The target was a winged helix-turn-helix domain-containing protein from Halomicrobium, possibly a single domain of it.

Target sequence: MKQENAPKQSTEDLLEILADPRRRFVLSHLSRNGPATLYELSSRLAEVEDVDSAADCPDSLTTQLYHVHLPKLEEAGLITYDPVNHDVEPVDIDDERISGLLRLASEADDVSE

Starting binder, a 74-residue minibinder: SLEKLEYDKEAGTITVTTEDGVTATVPASFALGVAKALKRMGDESVLEPLEEEDAAILIALADNADRIRELENA

Here is the predicted structure of the unmutated complex.
């Protein structure tokens, strides 16, 4: 039996997390700017997506971040979320494994065809 | 090297099993994007900090991109 005490994110878990462009946006934003509120993240996401699509509104994005994306990121150990203040803080996203995988997944978005 | 590659058409996922028995399940469309990205970035920079099993999964995806594309289109 292995003694594995540290948090372990499998490549499968990380790849699933990073497969979603909205989750990638959150991680990149936190890496560049530090902690942010749920509402700041949803507002910025709406701006980015409105350039390409007018379908989503900020309330829908806030709901998706709150119910789907932030919980998945927190379960993976990539953020912490304070539900009282709605603060989102990055966890160890400067790590070489995490930053490398994030960069790889972001390149997948840019691949035409 | 790759031991098994399975496609779940209903879920839209690919399950990869390495020779060590390590498995990973990812969306098929994402797996194709990752495979192309690995070719562009070079495997060494992304793979160096990874555990051996993580690297094996990514290599298997890259080596089997054409097969994954065929399975997705079937």
């Amino acid at each position: 039996m292995k003694q594995e005490n540290a948090p372990k994110q499998s490549t499968e878990d990380l790849l699933e997390i990073l497969a979603d462009p909205r989750r990638r946006f959150v991680l990149s934003h936190l890496s560049r700017n530090g902690p942010a509120t749920l509402y700041e993240l949803s507002s910025r996401l709406a701006e980015v997506e409105d350039v390409d699509s007018a379908a989503d509104c900020p309330d829908s994005l806030t709901t998706q971040l709150y119910h789907v994306h932030l919980p998945k990121l927190e379960e993976a150990g990539l953020i912490t979320y304070d539900p009282v203040n709605h603060d989102v803080e990055p966890v160890d996203i400067d790590d070489e494994r995490i930053s490398g995988l994030l960069r790889l997944a972001s390149e997948a978005d840019d691949v035409s065809e | 090297s790759l031991e098994k590659l399975e496609y779940d058409k209903e879920a839209g996922t690919i399950t990869v099993t390495t020779e060590d028995g390590v498995t990973a399940t990812v969306p098929a469309s994402f797996a194709l994007g990752v495979a192309k990205a690995l070719k562009r970035m070079g495997d060494e920079s992304v793979l160096e900090p990874l555990e051996e099993e993580d690297a094996a999964i990514l290599i298997a995806l890259a080596d089997n991109a054409d097969r994954i594309r065929e399975l997705e289109n079937a």

The site joined a helical stretch near the target's N-terminus, including T11, E12, L15, L18 and A19, to its helical C-terminal region, including R97, L101, L104 and E107, and a tail ending in V111, S112 and E113.

All structures and outcomes here were computed, and none was confirmed by experiment. Each variant was compared with the reference, the best design up to that point. Substitutions always refer to the binder, and its partners are marked as target residues.

## Variant 1: A37R

A37, in the binder's first helix, rested against target L104 and E107. Following A37R, the binder was predicted to bind more weakly. No reliable pose emerged, so contacts could not explain the loss.

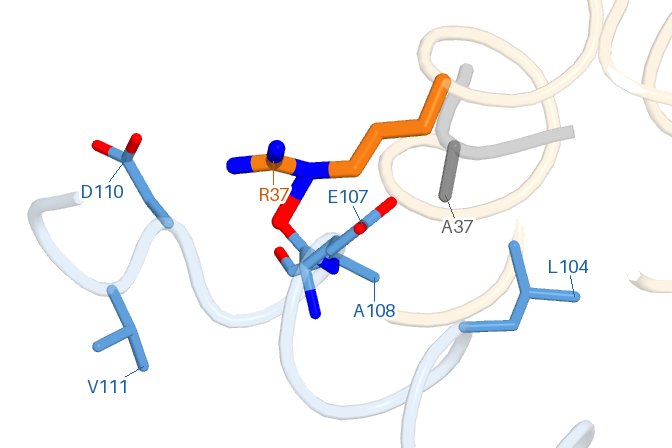
A37R near target L104, E107 and V111, with the old side chain gray, the new one orange and target residues blue. Only one of the repeated predictions is pictured each time, with dashes for its possible hydrogen bonds; only those that persist from model to model count as bonds in the text.

## Variant 2: V26W, G33R

V26, on the third strand, touched target L15, while G33 in the first helix grazed target A108 and V111. The double mutant looked like an improvement in the prediction and became the reference. W26 lay against target E12 and R33 against target A108, although binder F30 lost target L18 and A105. The larger side chains may have covered more surface, but neither was tested alone.

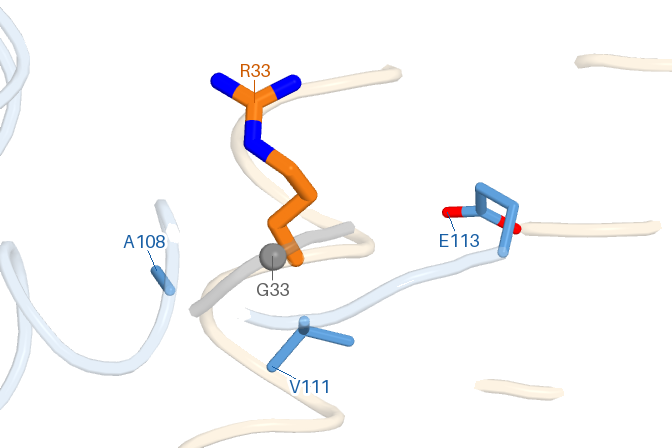
G33R near target A108, V111 and E113.

## Variant 3: V34L, A37R, P49G

In the first helix, V34 touched target L104, and A37 touched target E107 and A108. P49, in the second helix, met target E96 and R97. Per the model, these substitutions probably impaired recognition severely. The binder could not be placed reliably. A37R was a suspect, given its earlier result.

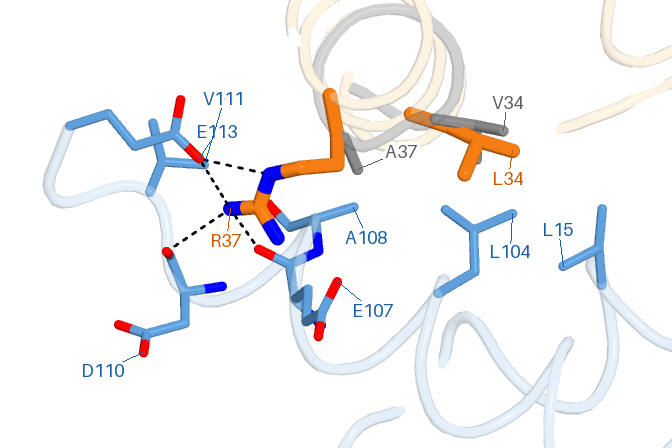
A37R and V34L near target L15, L104 and E107.

## Variant 4: L32Q, L50M

L32, in the first helix, had no stable partner, while loop residue L50 leaned on target R97 and L101. Judged against the reference, the pair conferred diminished predicted binding. The pose was uncertain. Flexible methionine may have fitted less well than leucine, though L32Q could also have contributed.

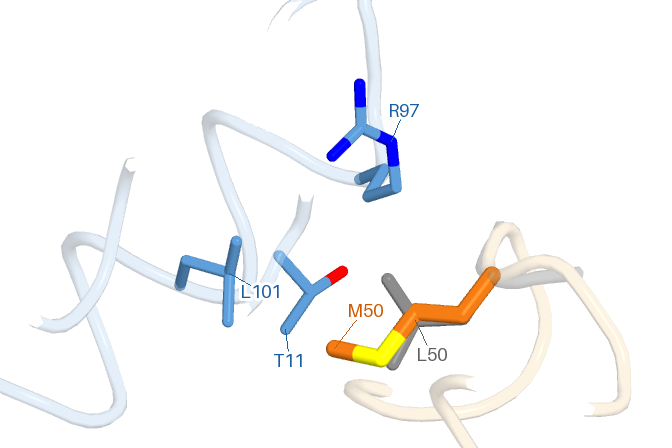
L50M near target T11, R97 and L101.

## Variant 5: S29H, V34L, P49G

S29, in the first helix, had no lasting contact, V34 touched target L104, and P49 met target E96 and R97. Following these substitutions, the binder was predicted to bind much more strongly, and all three were kept.

L34 now bridged target L15 and L104, plausibly because its extra carbon reached further across this hydrophobic patch. H29 found no partner, G49 only brushed target E96 and R97, and binder W26 gained a hydrogen bond to the backbone of target E12. Credit could not be divided, but V34L and P49G had also appeared in variant 3, which deepened suspicion of A37R there.

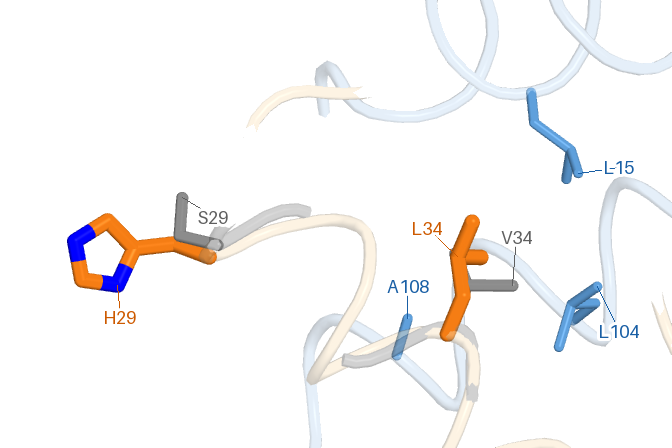
V34L and S29H near target L15, L104 and A108.

## Variant 6: K36L

K36, in the first helix, lay against target V111. The K36L mutant looked like an improvement in the model and was carried forward. L36 kept the same partner, so the likely gain was chemical: leucine offered valine a wholly nonpolar neighbour in place of a flexible, charged one.

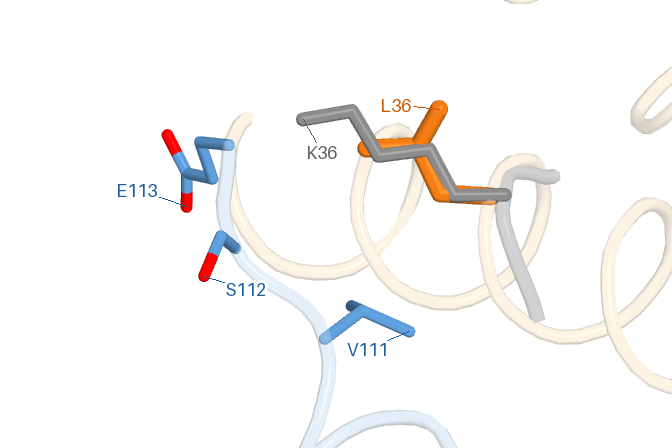
K36L near target V111, S112 and E113.

## Variant 7: W26V, R33G, G49P

These substitutions restored three starting residues. W26 touched target E12, L15 and E16, R33 touched target A108 and V111 and formed a salt bridge with target E113, and G49 skimmed target E96 and R97.

Per the model, the reversions probably impaired recognition greatly. V26 and G33 made only glancing contacts, while P49 regained its original ones. Losing two large side chains and the salt bridge apparently outweighed that recovery.

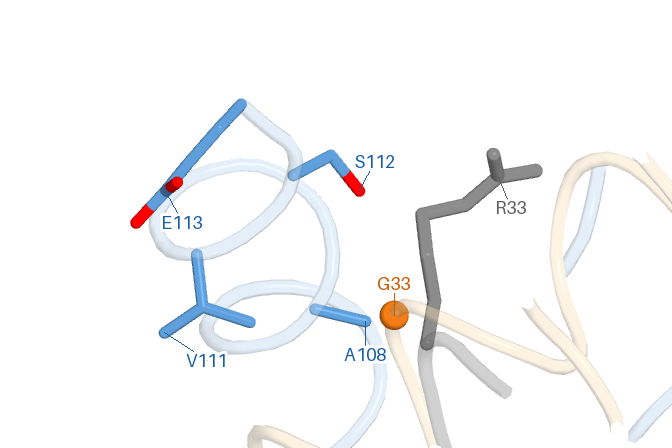
R33G near target A108, V111 and E113.

## Variant 8: A37R

A37 still sat against target E107 and A108. Judged against the reference, A37R conferred greatly diminished predicted binding. No dependable pose was found. Perhaps this arrangement left too little room for arginine.

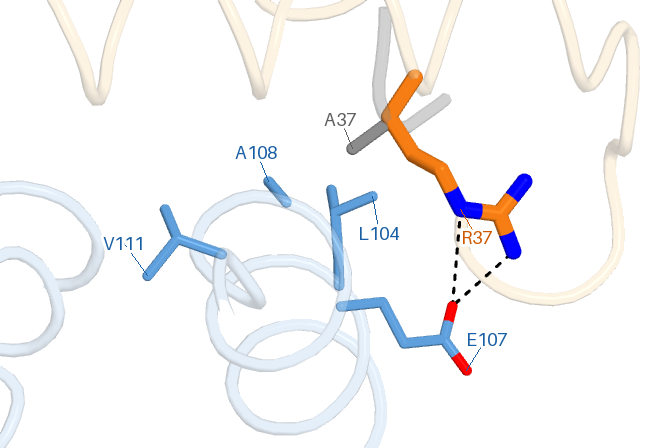
A37R near target L104, E107 and A108.

## Variant 9: V22D

V22, on the third strand, had no consistent target contact. Following V22D, the binder was predicted to bind about as strongly as before, and the reference stayed. D22 also lacked a partner. New polar contacts elsewhere, including a salt bridge from binder D43 to target R103, brought no clear benefit.

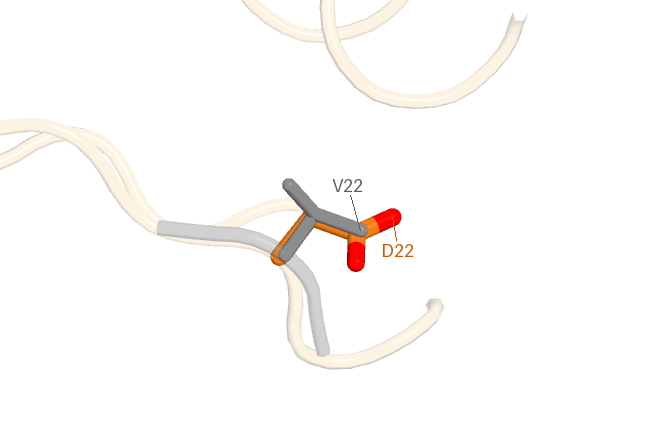
V22D, with no target residue close enough to be drawn.

## Variant 10: W26I, A37R, E72V

W26 covered target E12, L15 and E16, and A37 touched target E107 and A108. E72, in the third helix, sat near the like charge of target E113. The triple mutant looked like an improvement in the prediction and became the reference.

I26 contacted target L15, and V72 had no partner. R37 formed a salt bridge with target E107, which binder R40 gave up, and touched target A108 and V111. A smaller residue at 26, or less repulsion at 72, may have let the binder settle so that arginine fitted. A substitution's value evidently depended on its context.

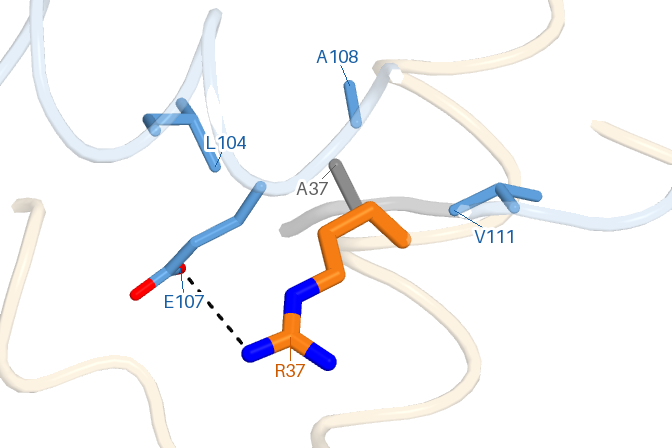
A37R near target E107, A108 and V111.

## Variant 11: E3D

E3, on the first strand, made no stable target contact. Per the model, E3D probably left recognition intact, and it was not adopted. D3 kept the charge and likewise stayed clear of the target.

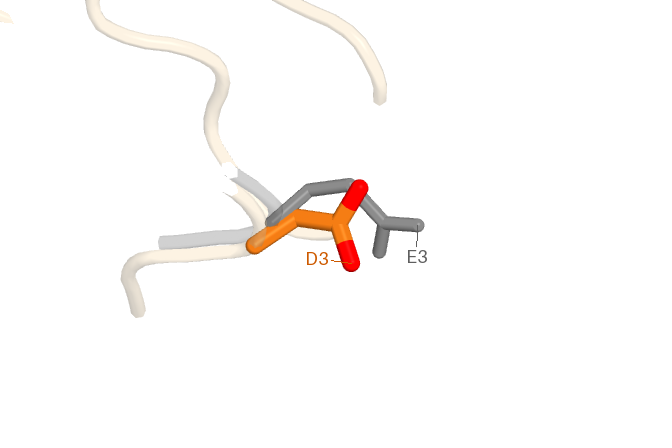
E3D, with no target residue near enough to show.

## Variant 12: R33Y, L34T, R40Q

Along the first helix, R33 paired with target E113, L34 touched target L104, and R40 hydrogen-bonded to the backbone of target S112. Judged against the reference, these substitutions conferred sharply diminished predicted binding. The placement was unreliable. Removing two positive charges near the acidic tail could have hurt, as could polar threonine beside a leucine.

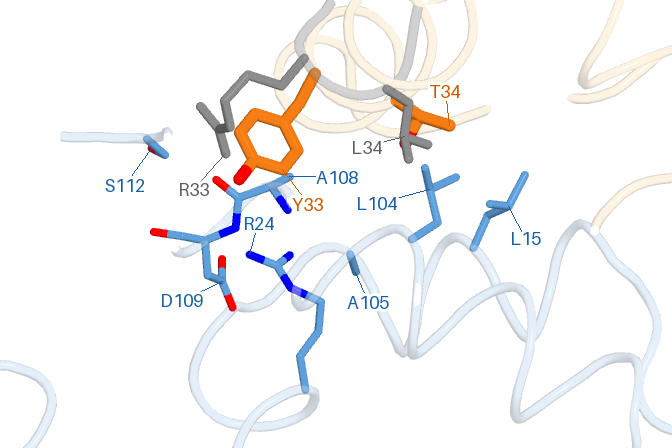
R33Y and L34T near target L104, A108 and D109.

## Variant 13: L34Y, D54E

L34 contacted target L104. D54, in the third helix, hydrogen-bonded to target T11 and formed a salt bridge with target R97. Following both substitutions, the binder was predicted to bind far more weakly. No trustworthy pose resulted. Tyrosine may have been too bulky, or glutamate too long to preserve the polar network.

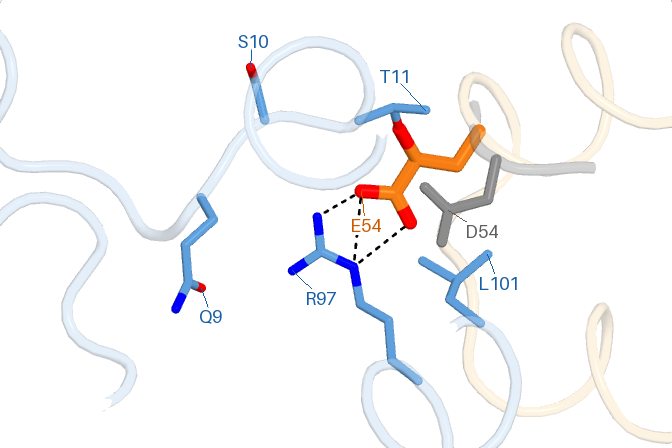
D54E near target T11, R97 and L101.

## Variant 14: L36G, L38A

In the first helix, L36 lay against target V111 and E113, and L38 against target L104. The mutant looked like a large step backward in the model. Neither small replacement held a contact, and binder H29 and L32 lost target E113. Less hydrophobic cover was a likely cause, and glycine may also have loosened the helix.

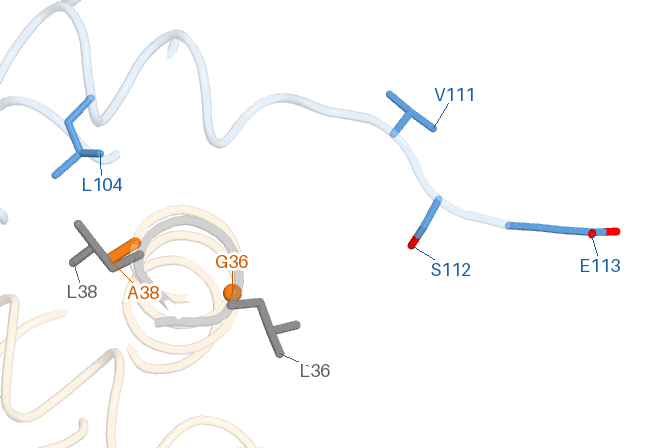
L36G and L38A near target L104, V111 and E113.

## Variant 15: L32V, L34H

L32 touched target E113, and L34 touched target L104. Per the model, the pair probably impaired recognition severely. The pose was unresolved. Polar histidine plausibly suited the hydrophobic patch poorly, and valine generally favours helices less than leucine does.

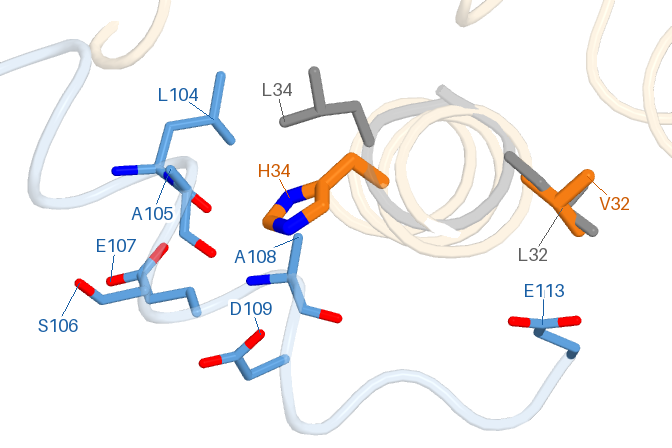
L34H and L32V, laid onto the earlier design's pose, near target L104, A108 and E113.

## Variant 16: T23S, F30M, N73F

T23, on the third strand, grazed target E12, and N73, in the third helix, grazed target E113. F30, in the first helix, nestled among target L15, L18, A19 and A105. Judged against the reference, the three conferred diminished predicted binding.

M30 kept all four partners, S23 changed little, and F73 had no contact. Methionine may have filled the patch less snugly than a ring, but binder H29 and L32 also lost target E113, leaving the cause open.

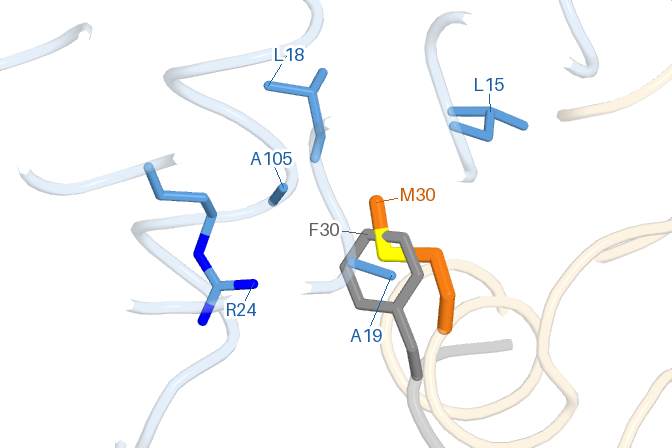
F30M near target L15, L18, A19 and A105.

## Variant 17: I26E, L32F, L34Y

I26 touched target L15, L32 target E113, and L34 target L104. Following these substitutions, the binder was predicted to bind much more weakly. It had no credible pose. Glutamate beside a hydrophobic partner and crowding by two new rings were both possible causes.

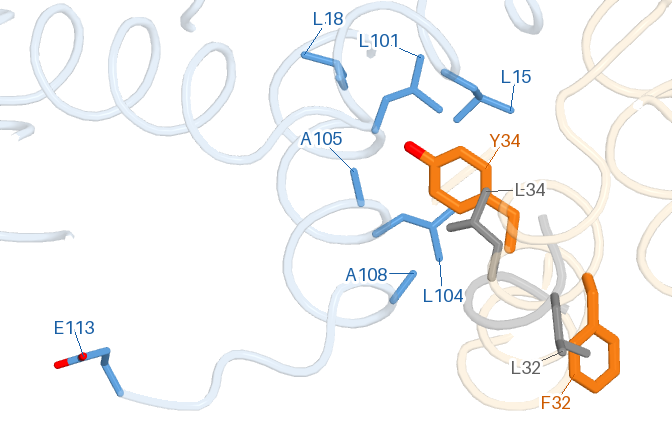
L34Y and L32F near target L15, L104 and E113.

## Variant 18: E51D, N73D

Loop residue E51 lay against target R97, and N73 brushed target E113. The mutant looked like a wash in the prediction, so the reference stayed. D51 formed salt bridges with target K8 and R97, while D73 had no partner. Such charge pairs may gain little over contact with water.

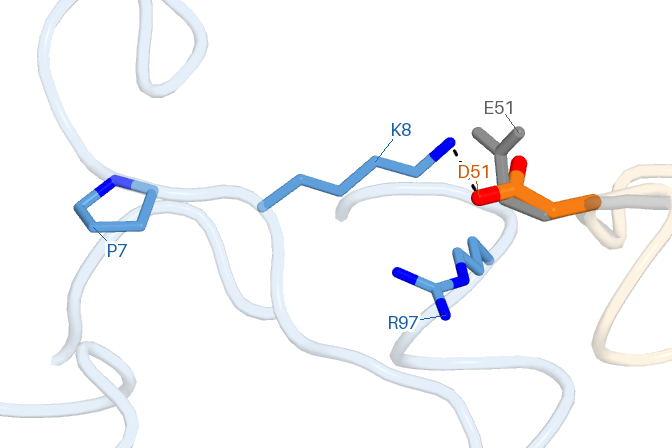
E51D near target P7, K8 and R97.

## Variant 19: L34F, E51Y, D54H

L34 touched target L104, E51 met target R97, and D54 bonded to target T11 and R97. Per the model, these substitutions probably impaired recognition greatly. F34 reached target L15, L104 and A105, but Y51 only skimmed target R97, and H54 touched target S10 and T11 without aspartate's hydrogen bonds or salt bridge. Those polar losses, or crowding at 34, may have outweighed the added contacts.

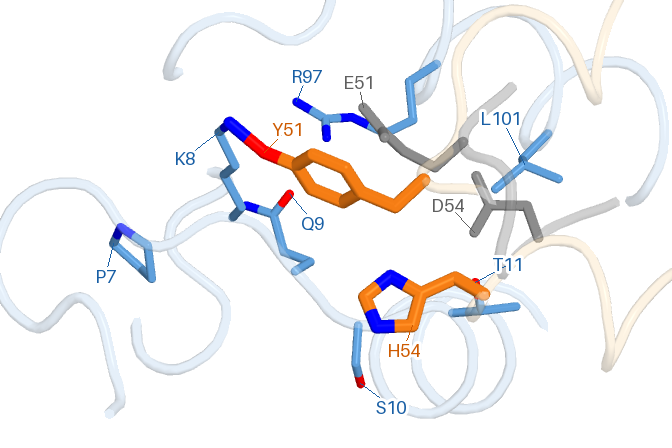
D54H and E51Y near target S10, T11 and R97.

## What this target wants from a binder

The best design was variant 10, which had a confidently modelled interface and was predicted to bind far better than the start. It carried V26I, S29H, G33R, V34L, K36L, A37R, P49G and E72V.

Final sequence: SLEKLEYDKEAGTITVTTEDGVTATIPAHFALRLALRLKRMGDESVLEGLEEEDAAILIALADNADRIRELVNA

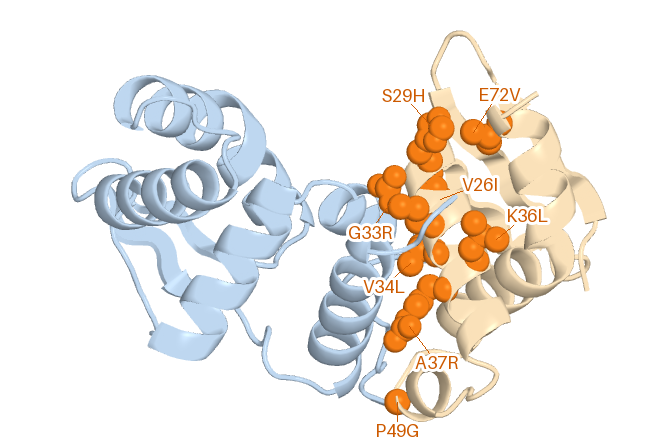
The whole final complex, with the target pale blue, the binder pale orange and side chains that differ from the start as orange spheres.

The predictions favoured a hydrophobic centre, with binder I26 and F30 over target L15, and L34 and L38 against target L104. At the acidic C-terminal end, they favoured R33 and R37 opposite target E113 and E107, supported by H29 and R40, with nonpolar L36 beside target V111. On the other flank, the best design retained L50 against target R97 and L101, and short, acidic D54 linking target T11 and R97.

The predictions argued against polar or aromatic residues at 34, shrinking 36 and 38, and replacing D54, although all these came in combinations. Arginine at 37 was favoured only alongside W26I and E72V. The clearest single-substitution gain was K36L, which kept an existing contact and changed its chemistry.